The starting design is a nanobody modelled against a DUF503 domain-containing protein from Bacillota, where it lies across a helix and the neighbouring strand. Every structure and binding outcome here is a computer prediction, not a measurement.

Target sequence: MSHFIGTLIVELHIPQAHSLKEKRSVVKSVIARTREKFNVSVAEVDYHDMWQRAEIAVAVVSGSHTEVDRMLETILIFIQSSFSGDLISVNKEVL

Starting nanobody: DVQLVESGGGVVQPGGSLRLSCVASGYSVSNLGTGWYRQAPGKEREKVAHINISGGTWYADSAKGRFTISRDESKNTVYLQMNSLRPEDTAAYYCRALNPRRARLYWGQGTLVTVSS

In silico complex, binder last:
């Protein structure tokens, strides 16, 4: 196989958010910083109407499975450090 | 892989204190977002506290002012200091961490805390 697509689906717990507006601000910041730091596709994909939860999807492509694995590890560390909450679910696939 | 081993549970009187330890191996706690969860009989597991990679902490309302989460990187250990314990704090306590290399959540086996007079 000469190409690999890595995906992450992560669920964020954002306990400091006390309104939908505050949650959206945190999520938009995490997404923007992740996009700026890495060459990846990233979007909020679920829990849009919940104040303290969000789901973010990330996709990367490379010619190396090892590079995809390293990128996803680095991205996970970055996301965890990019907001004051926590990750409560993670799902990784490499296609 | 990361392994998590909890200790420090036991039986205490109301108003007492316990310090729970979660010793990690296979990954540095400085790169593990770590949380403490508890489950009382017949209840769902609930998040009690977390410490993120940047050192930011969070506590559930039931724990605020009584519990303190901390990290000791030299011992690769995360602690939960529990003060002013109440019968309602009786539960199995679990440490949970996300391993970024494996992209998986790992749980310890749990340590039992019983608060009774």
């Amino acid at each position: 196989m000469s190409h690999f697509i890595g995906t992450l689906i992560v669920e964020l717990h954002i306990p400091q958010a006390h309104s939908l507006k505050e949650k959206r601000s945190v999520v938009k910041s995490v997404i923007a910083r992740t996009r700026e730091k890495f060459n990846v596709s990233v979007a909020e994909v679920d829990y849009h109407d919940m104040w303290q939860r969000a789901e973010i999807a990330v996709a990367v492509v490379s010619g190396s499975h090892t590079e995809v694995d390293r990128m996803l590890e680095t991205i996970l560390i970055f996301i965890q450090s990019s907001f004051s909450g926590d990750l409560i679910s993670v799902n990784k696939e490499v296609l | 892989d990361v392994q998590l081993v909890e200790s420090g549970g036991g039986v205490v009187q109301p108003g007492g204190s316990l310090r729970l330890s979660c010793v990690a191996s296979g990954y540095s706690v400085s790169n593990l977002g770590t949380g403490w969860y508890r489950q009382a009989p017949g209840k769902e597991r609930e998040k009690v506290a977390h410490i993120n990679i940047s050192g930011g902490t969070w506590y559930a309302d039931s724990a605020k002012g009584r519990f303190t989460i901390s990290r000791d990187e030299s011992k690769n250990t995360v602690y939960l200091q529990m003060n002013s314990l109440r019968p309602e704090d009786t539960a199995a306590y679990y440490c949970r961490a996300l391993n970024p290399r494996r992209a998986r959540l790992y749980w310890g086996q749990g340590t039992l805390v019983t608060v009774s007079s």

Residues are numbered sequentially along each chain, without an antibody scheme. Along the target helix, the binder's Tyr27 and Arg101 meet Glu73, Ile53 and Pro100 rest on Ile77, and the Gly33 backbone hydrogen-bonds to Gln80. At the strand, the binder's Lys47 and Arg96 form salt bridges with Asp86, Leu98 lies against Leu87 and Val90, and Ala103 touches Lys92. Each variant is compared with the template, the best design up to that point.

For the binder carrying N52Y and R102E, predicted association with the target is favored over the starting design. In CDR2, Asn52 hydrogen-bonds to the backbone of target Phe83, whereas Tyr52 lays its ring against Gln80 and Ser81. Position 102 in CDR3 has no steady contact with either side chain. Framework Tyr37 also engages target Asp86, while the hydrogen bonds from Tyr27 and Gly33 disappear. The new ring packing may help, but so may the charge reversal. Both substitutions enter the template.

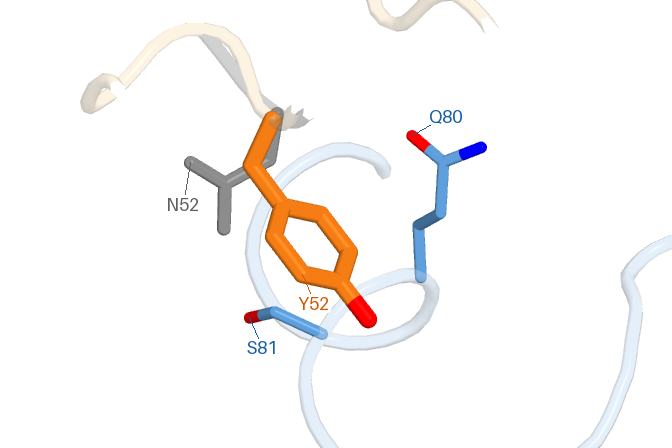
N52Y beside target Gln80 and Ser81, with the old binder laid onto the new pose, the old side chain gray, the new one orange and target residues blue. Here and below, any dashes link polar atoms that lie close in one sampled model; the text counts only contacts that most of the models share.

The L98N variant is predicted to bind far less strongly than the template. Leu98 in CDR3 sits against target Leu76, Gln80 and Val90, between helix and strand, and with asparagine no reliable pose emerges. An amide probably gives up water in this largely nonpolar spot without finding replacement hydrogen bonds.

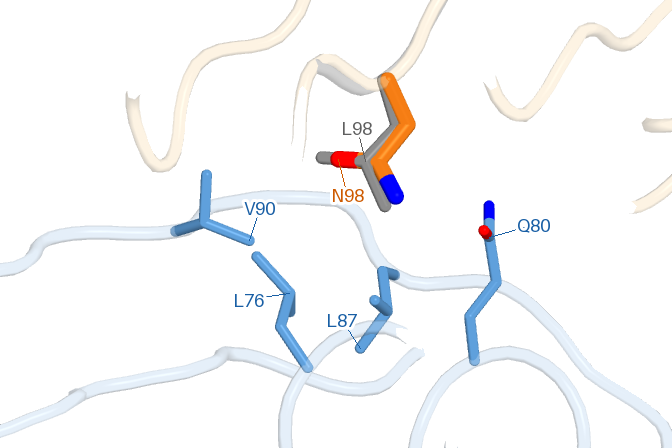
L98N laid onto the earlier pose, with target Leu76, Gln80, Leu87 and Val90.

Together, Y52D, R96S and R101L greatly weaken predicted binding. They remove the ring on target Gln80 and Ser81, Arg96's bonds to Asp86 and the Leu87 backbone, and Arg101's salt bridge to Glu73. The complex can no longer be modelled with confidence. Losing two positive charges and adding a negative one plausibly suits this acidic surface badly, though no single substitution can be blamed.

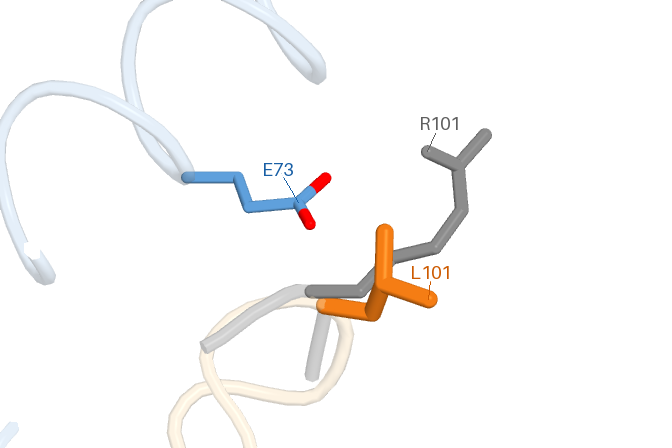
R101L near target Glu73.

With S54D, G56S and E102A, modelled association is disfavored relative to the template. None of these positions holds a steady target contact before or after. Elsewhere, the binder loses hydrogen bonds from Trp58 to target Ser84 and from the Arg101 backbone to Lys92. The effect seems indirect, perhaps a change in loop shape on replacing the flexible Gly56.

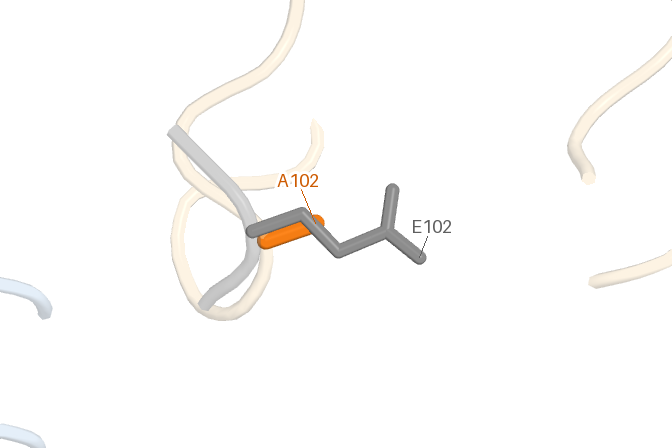
E102A, with no target residue close enough to draw.

The variant combining S54D, P100Y and E102A is expected to bind more strongly than the template. Pro100 touches target Glu73, Leu76 and Ile77; Tyr100 keeps the two hydrophobic partners and adds packing and a hydrogen bond with Gln80. Asp54 makes no steady contact, Ala102 only grazes target Lys92, and Arg101 now reaches Asp69. Since S54D and E102A also appear in the preceding, disfavored variant, the tyrosine is the likeliest source of the gain, although it is not tested alone. All three are carried forward.

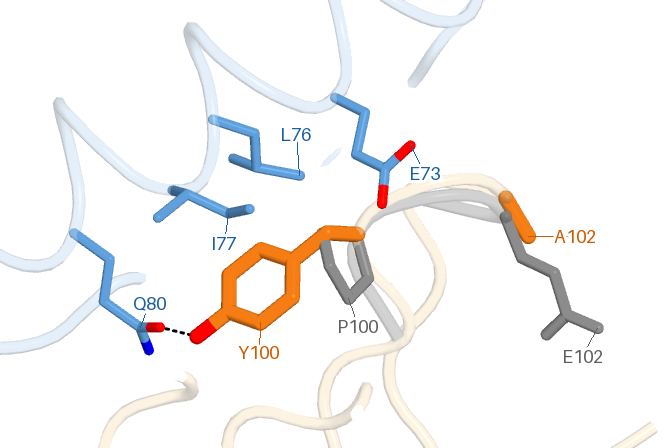
P100Y and E102A, with target Glu73, Leu76, Ile77 and Gln80.

R96L, L98V and R101Y sharply weaken computed binding and leave no dependable pose. In the template, the two arginines pair with target Asp86 and Glu73, while Leu98 covers Leu76 and Val90. Neither leucine nor tyrosine can form a salt bridge, and valine has a shorter reach than leucine. Any of these losses could contribute.

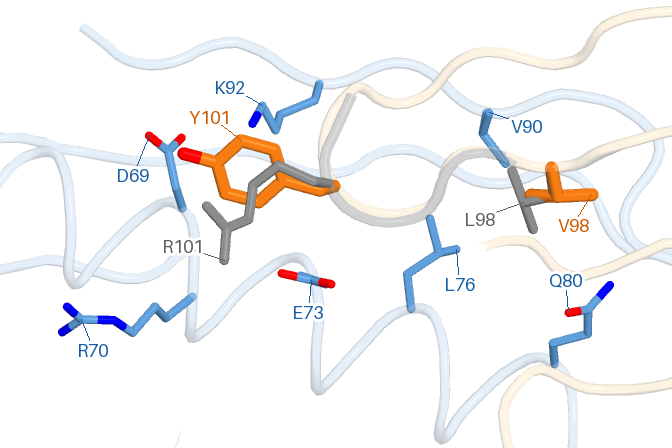
L98V and R101Y laid onto the earlier pose, with target residues including Asp69, Glu73, Leu76 and Val90.

For the binder carrying Y100D, predicted association is heavily disfavored relative to the template. The ring that covers target Leu76, Ile77 and Gln80 gives way to a short carboxylate, and the binder finds no convincing placement. A charge is probably costly against these hydrophobic residues, particularly a negative one near target Glu73.

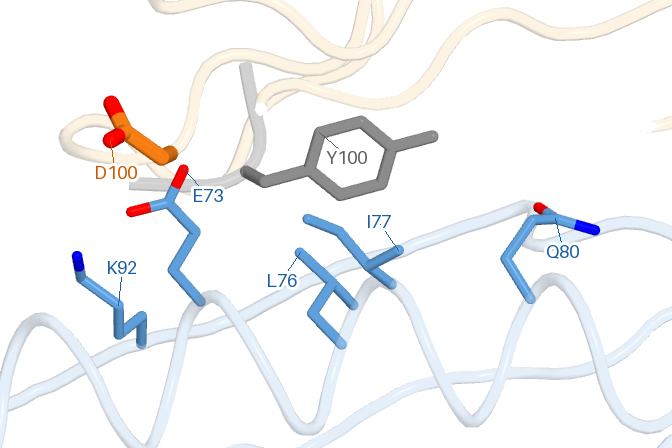
Y100D with target Glu73, Leu76, Ile77, Gln80 and Lys92.

The Y52F variant is predicted to bind about as strongly as the template. Phenylalanine lies on target Gln80 and Ser81 just as tyrosine does, which suggests that the hydroxyl adds little here. The template keeps Tyr52.

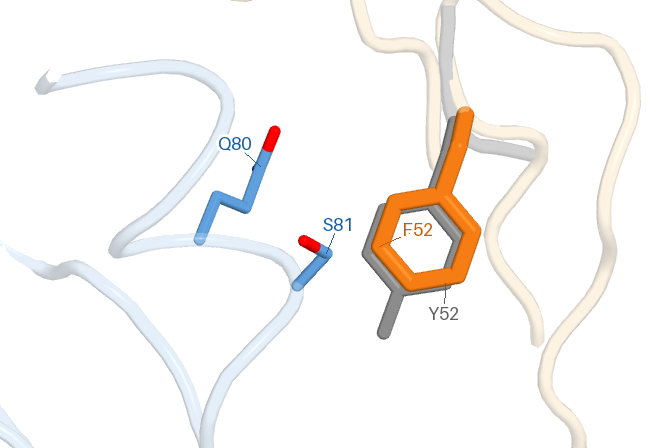
Y52F beside target Gln80 and Ser81.

L105F weakens modelled binding. Leu105 in CDR3 only brushes the target strand from Leu87 to Val90. Phenylalanine packs against that whole stretch, but the binder's Leu98 loses its contact with Val90. The larger ring may crowd a neighbour out of a more useful position, so added contact need not improve the fit.

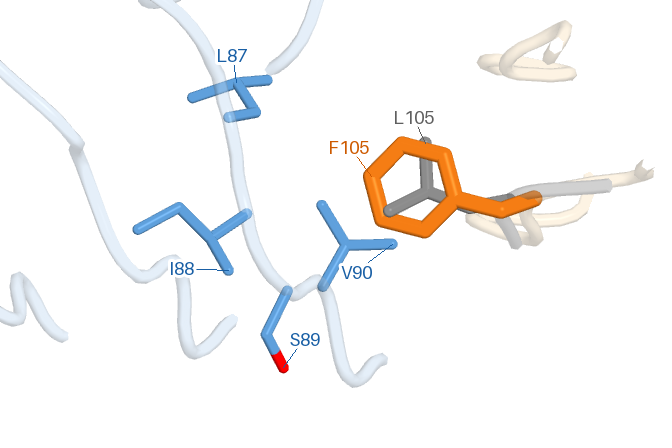
L105F along target Leu87, Ile88, Ser89 and Val90.

With Y100R, computed association falls far below that of the template, and the pose becomes uncertain. Arginine could in principle pair with target Glu73, yet it does not make up for the tyrosine's packing on Leu76 and Ile77 and hydrogen bond to Gln80. Taken with Y100D, this suggests that the patch dislikes charge of either sign.

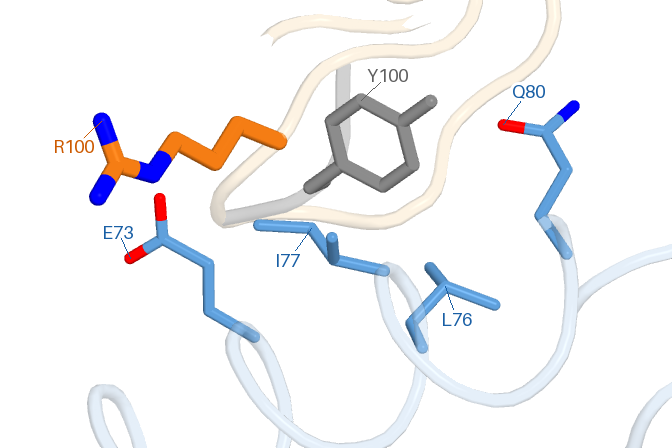
Y100R laid onto the earlier pose, with target Glu73, Leu76, Ile77 and Gln80.

The G33A variant is expected to bind much less strongly than the template. Gly33 in CDR1 lightly touches target Gln80, and alanine has no steady contact. The binder's Tyr52 loses target Ser81, Ile53 loses Ile77, and Lys47 loses its hydrogen bond to the Gly85 backbone, while Leu105 settles onto Ser89 and Val90. Such scattered changes suggest that one added methyl shifts the binder's seating, through crowding or altered backbone geometry.

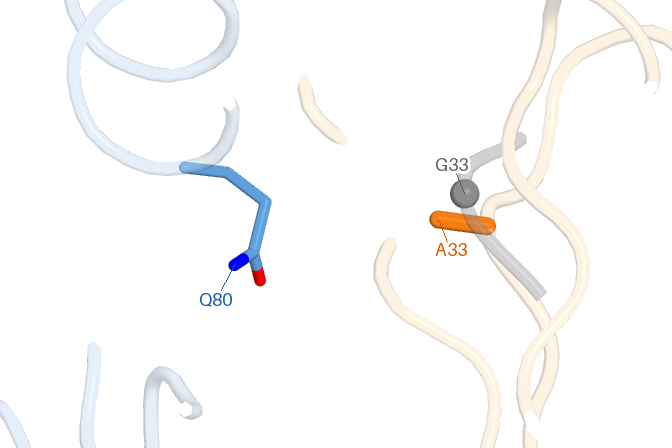
G33A near target Gln80.

H50N and Y100K together greatly reduce predicted binding, with no trustworthy pose remaining. In the template, His50 in CDR2 and Tyr100 both hydrogen-bond to target Gln80, so the pair disturbs that residue's two partners at once. Lysine also puts a charge by target Leu76 and Ile77, which may be enough to explain the result. The effect of H50N itself stays unknown.

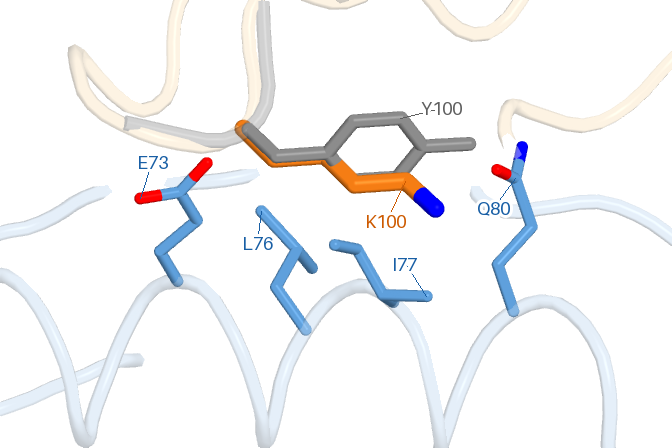
Y100K laid onto the earlier pose, with target Glu73, Leu76, Ile77 and Gln80.

For the binder carrying L98T and R101L, modelled association is on par with the template, which stays as it is. Thr98 gives up leucine's packing on target Leu76 and Val90 and barely reaches Gln80. Leu101 loses the salt bridge to Glu73 but still lies against Asp69 and Glu73 and keeps the backbone hydrogen bond to Lys92. That salt bridge therefore looks dispensable, and position 98 need not be strictly hydrophobic, unless the two substitutions offset each other. The result also casts more suspicion on the loss of Arg96 in the two earlier variants that replace both arginines.

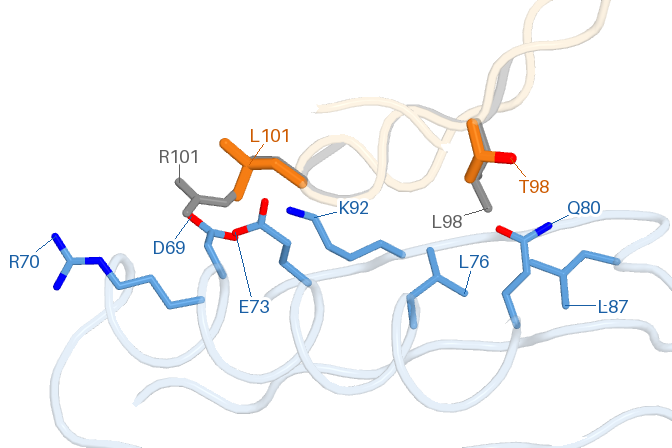
R101L and L98T, with target residues including Asp69, Glu73, Leu76, Gln80 and Lys92.

The Y52H variant is predicted to bind more strongly than the template. Histidine preserves the packing on target Gln80 and Ser81 and adds a hydrogen bond to the backbone of Ile77. A smaller, polar ring may suit this polar part of the helix better than tyrosine or phenylalanine. His52 joins the template.

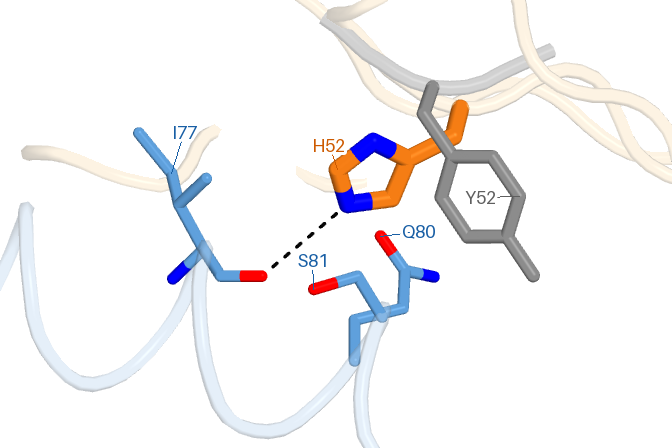
Y52H with target Ile77, Gln80 and Ser81.

H52Q leaves computed binding essentially unchanged. Glutamine retains only the packing on target Ser81, without the Gln80 contact or the bond to the Ile77 backbone. The contacts do not explain the tie, which argues against crediting histidine's advantage to that hydrogen bond alone. A neutral, polar side chain of medium size may be what counts. His52 stays.

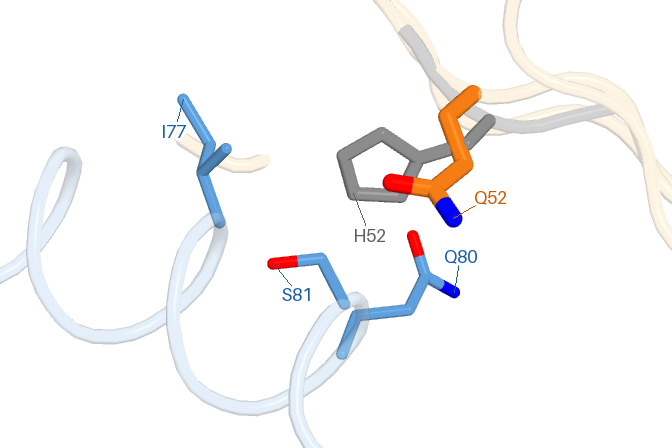
H52Q with target Ile77, Gln80 and Ser81.

With W58N, Y100E and L105V, predicted association is strongly disfavored relative to the template, and the binder has no well-defined placement. The substitutions remove the tryptophan that hydrogen-bonds to target Ser84, replace the ring on Leu76, Ile77 and Gln80, and shorten a side chain that skims the strand. Glutamate fits the pattern of other charges at position 100, but the three effects cannot be separated.

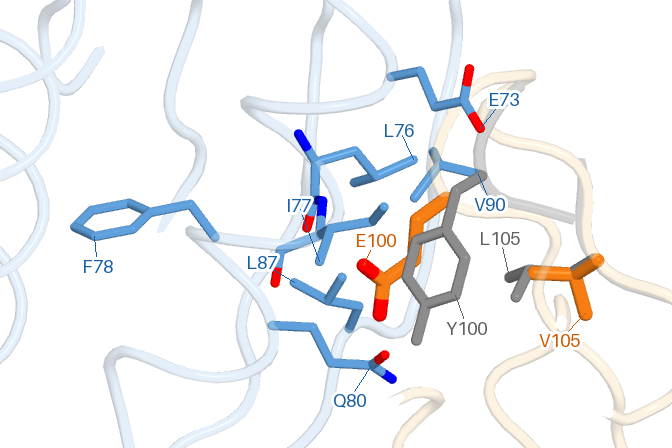
Y100E and L105V laid onto the earlier pose, with target residues including Leu76, Ile77, Gln80, Leu87 and Val90.

The L98Q variant is expected to bind far less strongly than the template. With glutamine replacing the leucine on target Leu76 and Val90, no credible pose is found, as with asparagine. Because threonine is tolerated alongside R101L, polarity alone is an incomplete explanation. An amide may project into the hydrophobic patch where the compact, methyl-bearing threonine stops short.

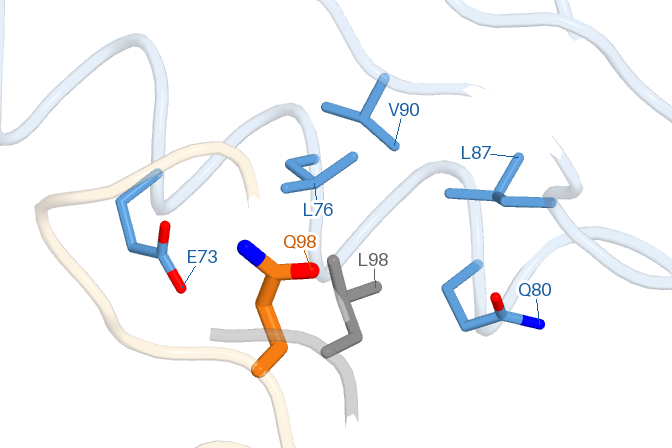
L98Q with target Glu73, Leu76, Gln80, Leu87 and Val90.

The best design overall is the Y52H variant, which differs from the start by N52H, S54D, P100Y and R102A. It is predicted to bind far more strongly than the starting nanobody, and its interface is modelled with confidence.

Final nanobody: DVQLVESGGGVVQPGGSLRLSCVASGYSVSNLGTGWYRQAPGKEREKVAHIHIDGGTWYADSAKGRFTISRDESKNTVYLQMNSLRPEDTAAYYCRALNYRAARLYWGQGTLVTVSS

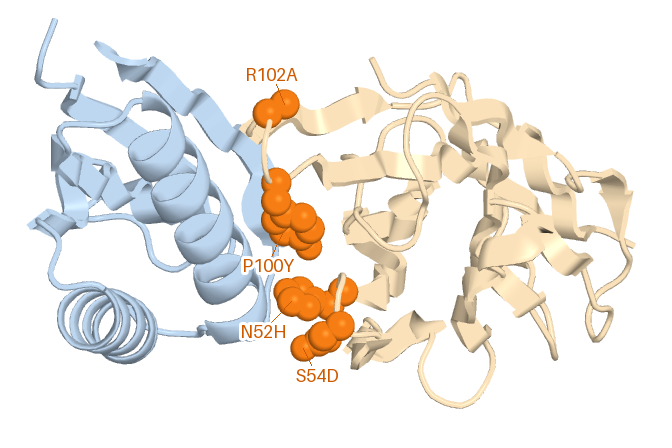
The whole final complex, with the target pale blue, the binder pale orange and side chains that differ from the start as orange spheres.

The predictions favor a binder that covers the target's hydrophobic Leu76, Ile77 and Val90 while offering hydrogen bonds to Gln80. Tyrosine at binder position 100 does both, supported by Leu98 and Ile53. Position 52 does best with histidine or glutamine near target Ser81, and position 33 favors glycine over even alanine.

Around this centre, the favored design surrounds target Asp86 with Arg96, Lys47 and Tyr37, and Trp58 hydrogen-bonds to Ser84, although none of these is tested singly. Arg101 pairs with target Asp69 and Glu73, but its packing and backbone bond to Lys92 may matter more than its charge. The predictions argue against either charge at binder position 100, amides at 98, a bulky ring at 105, and combinations that remove Arg96.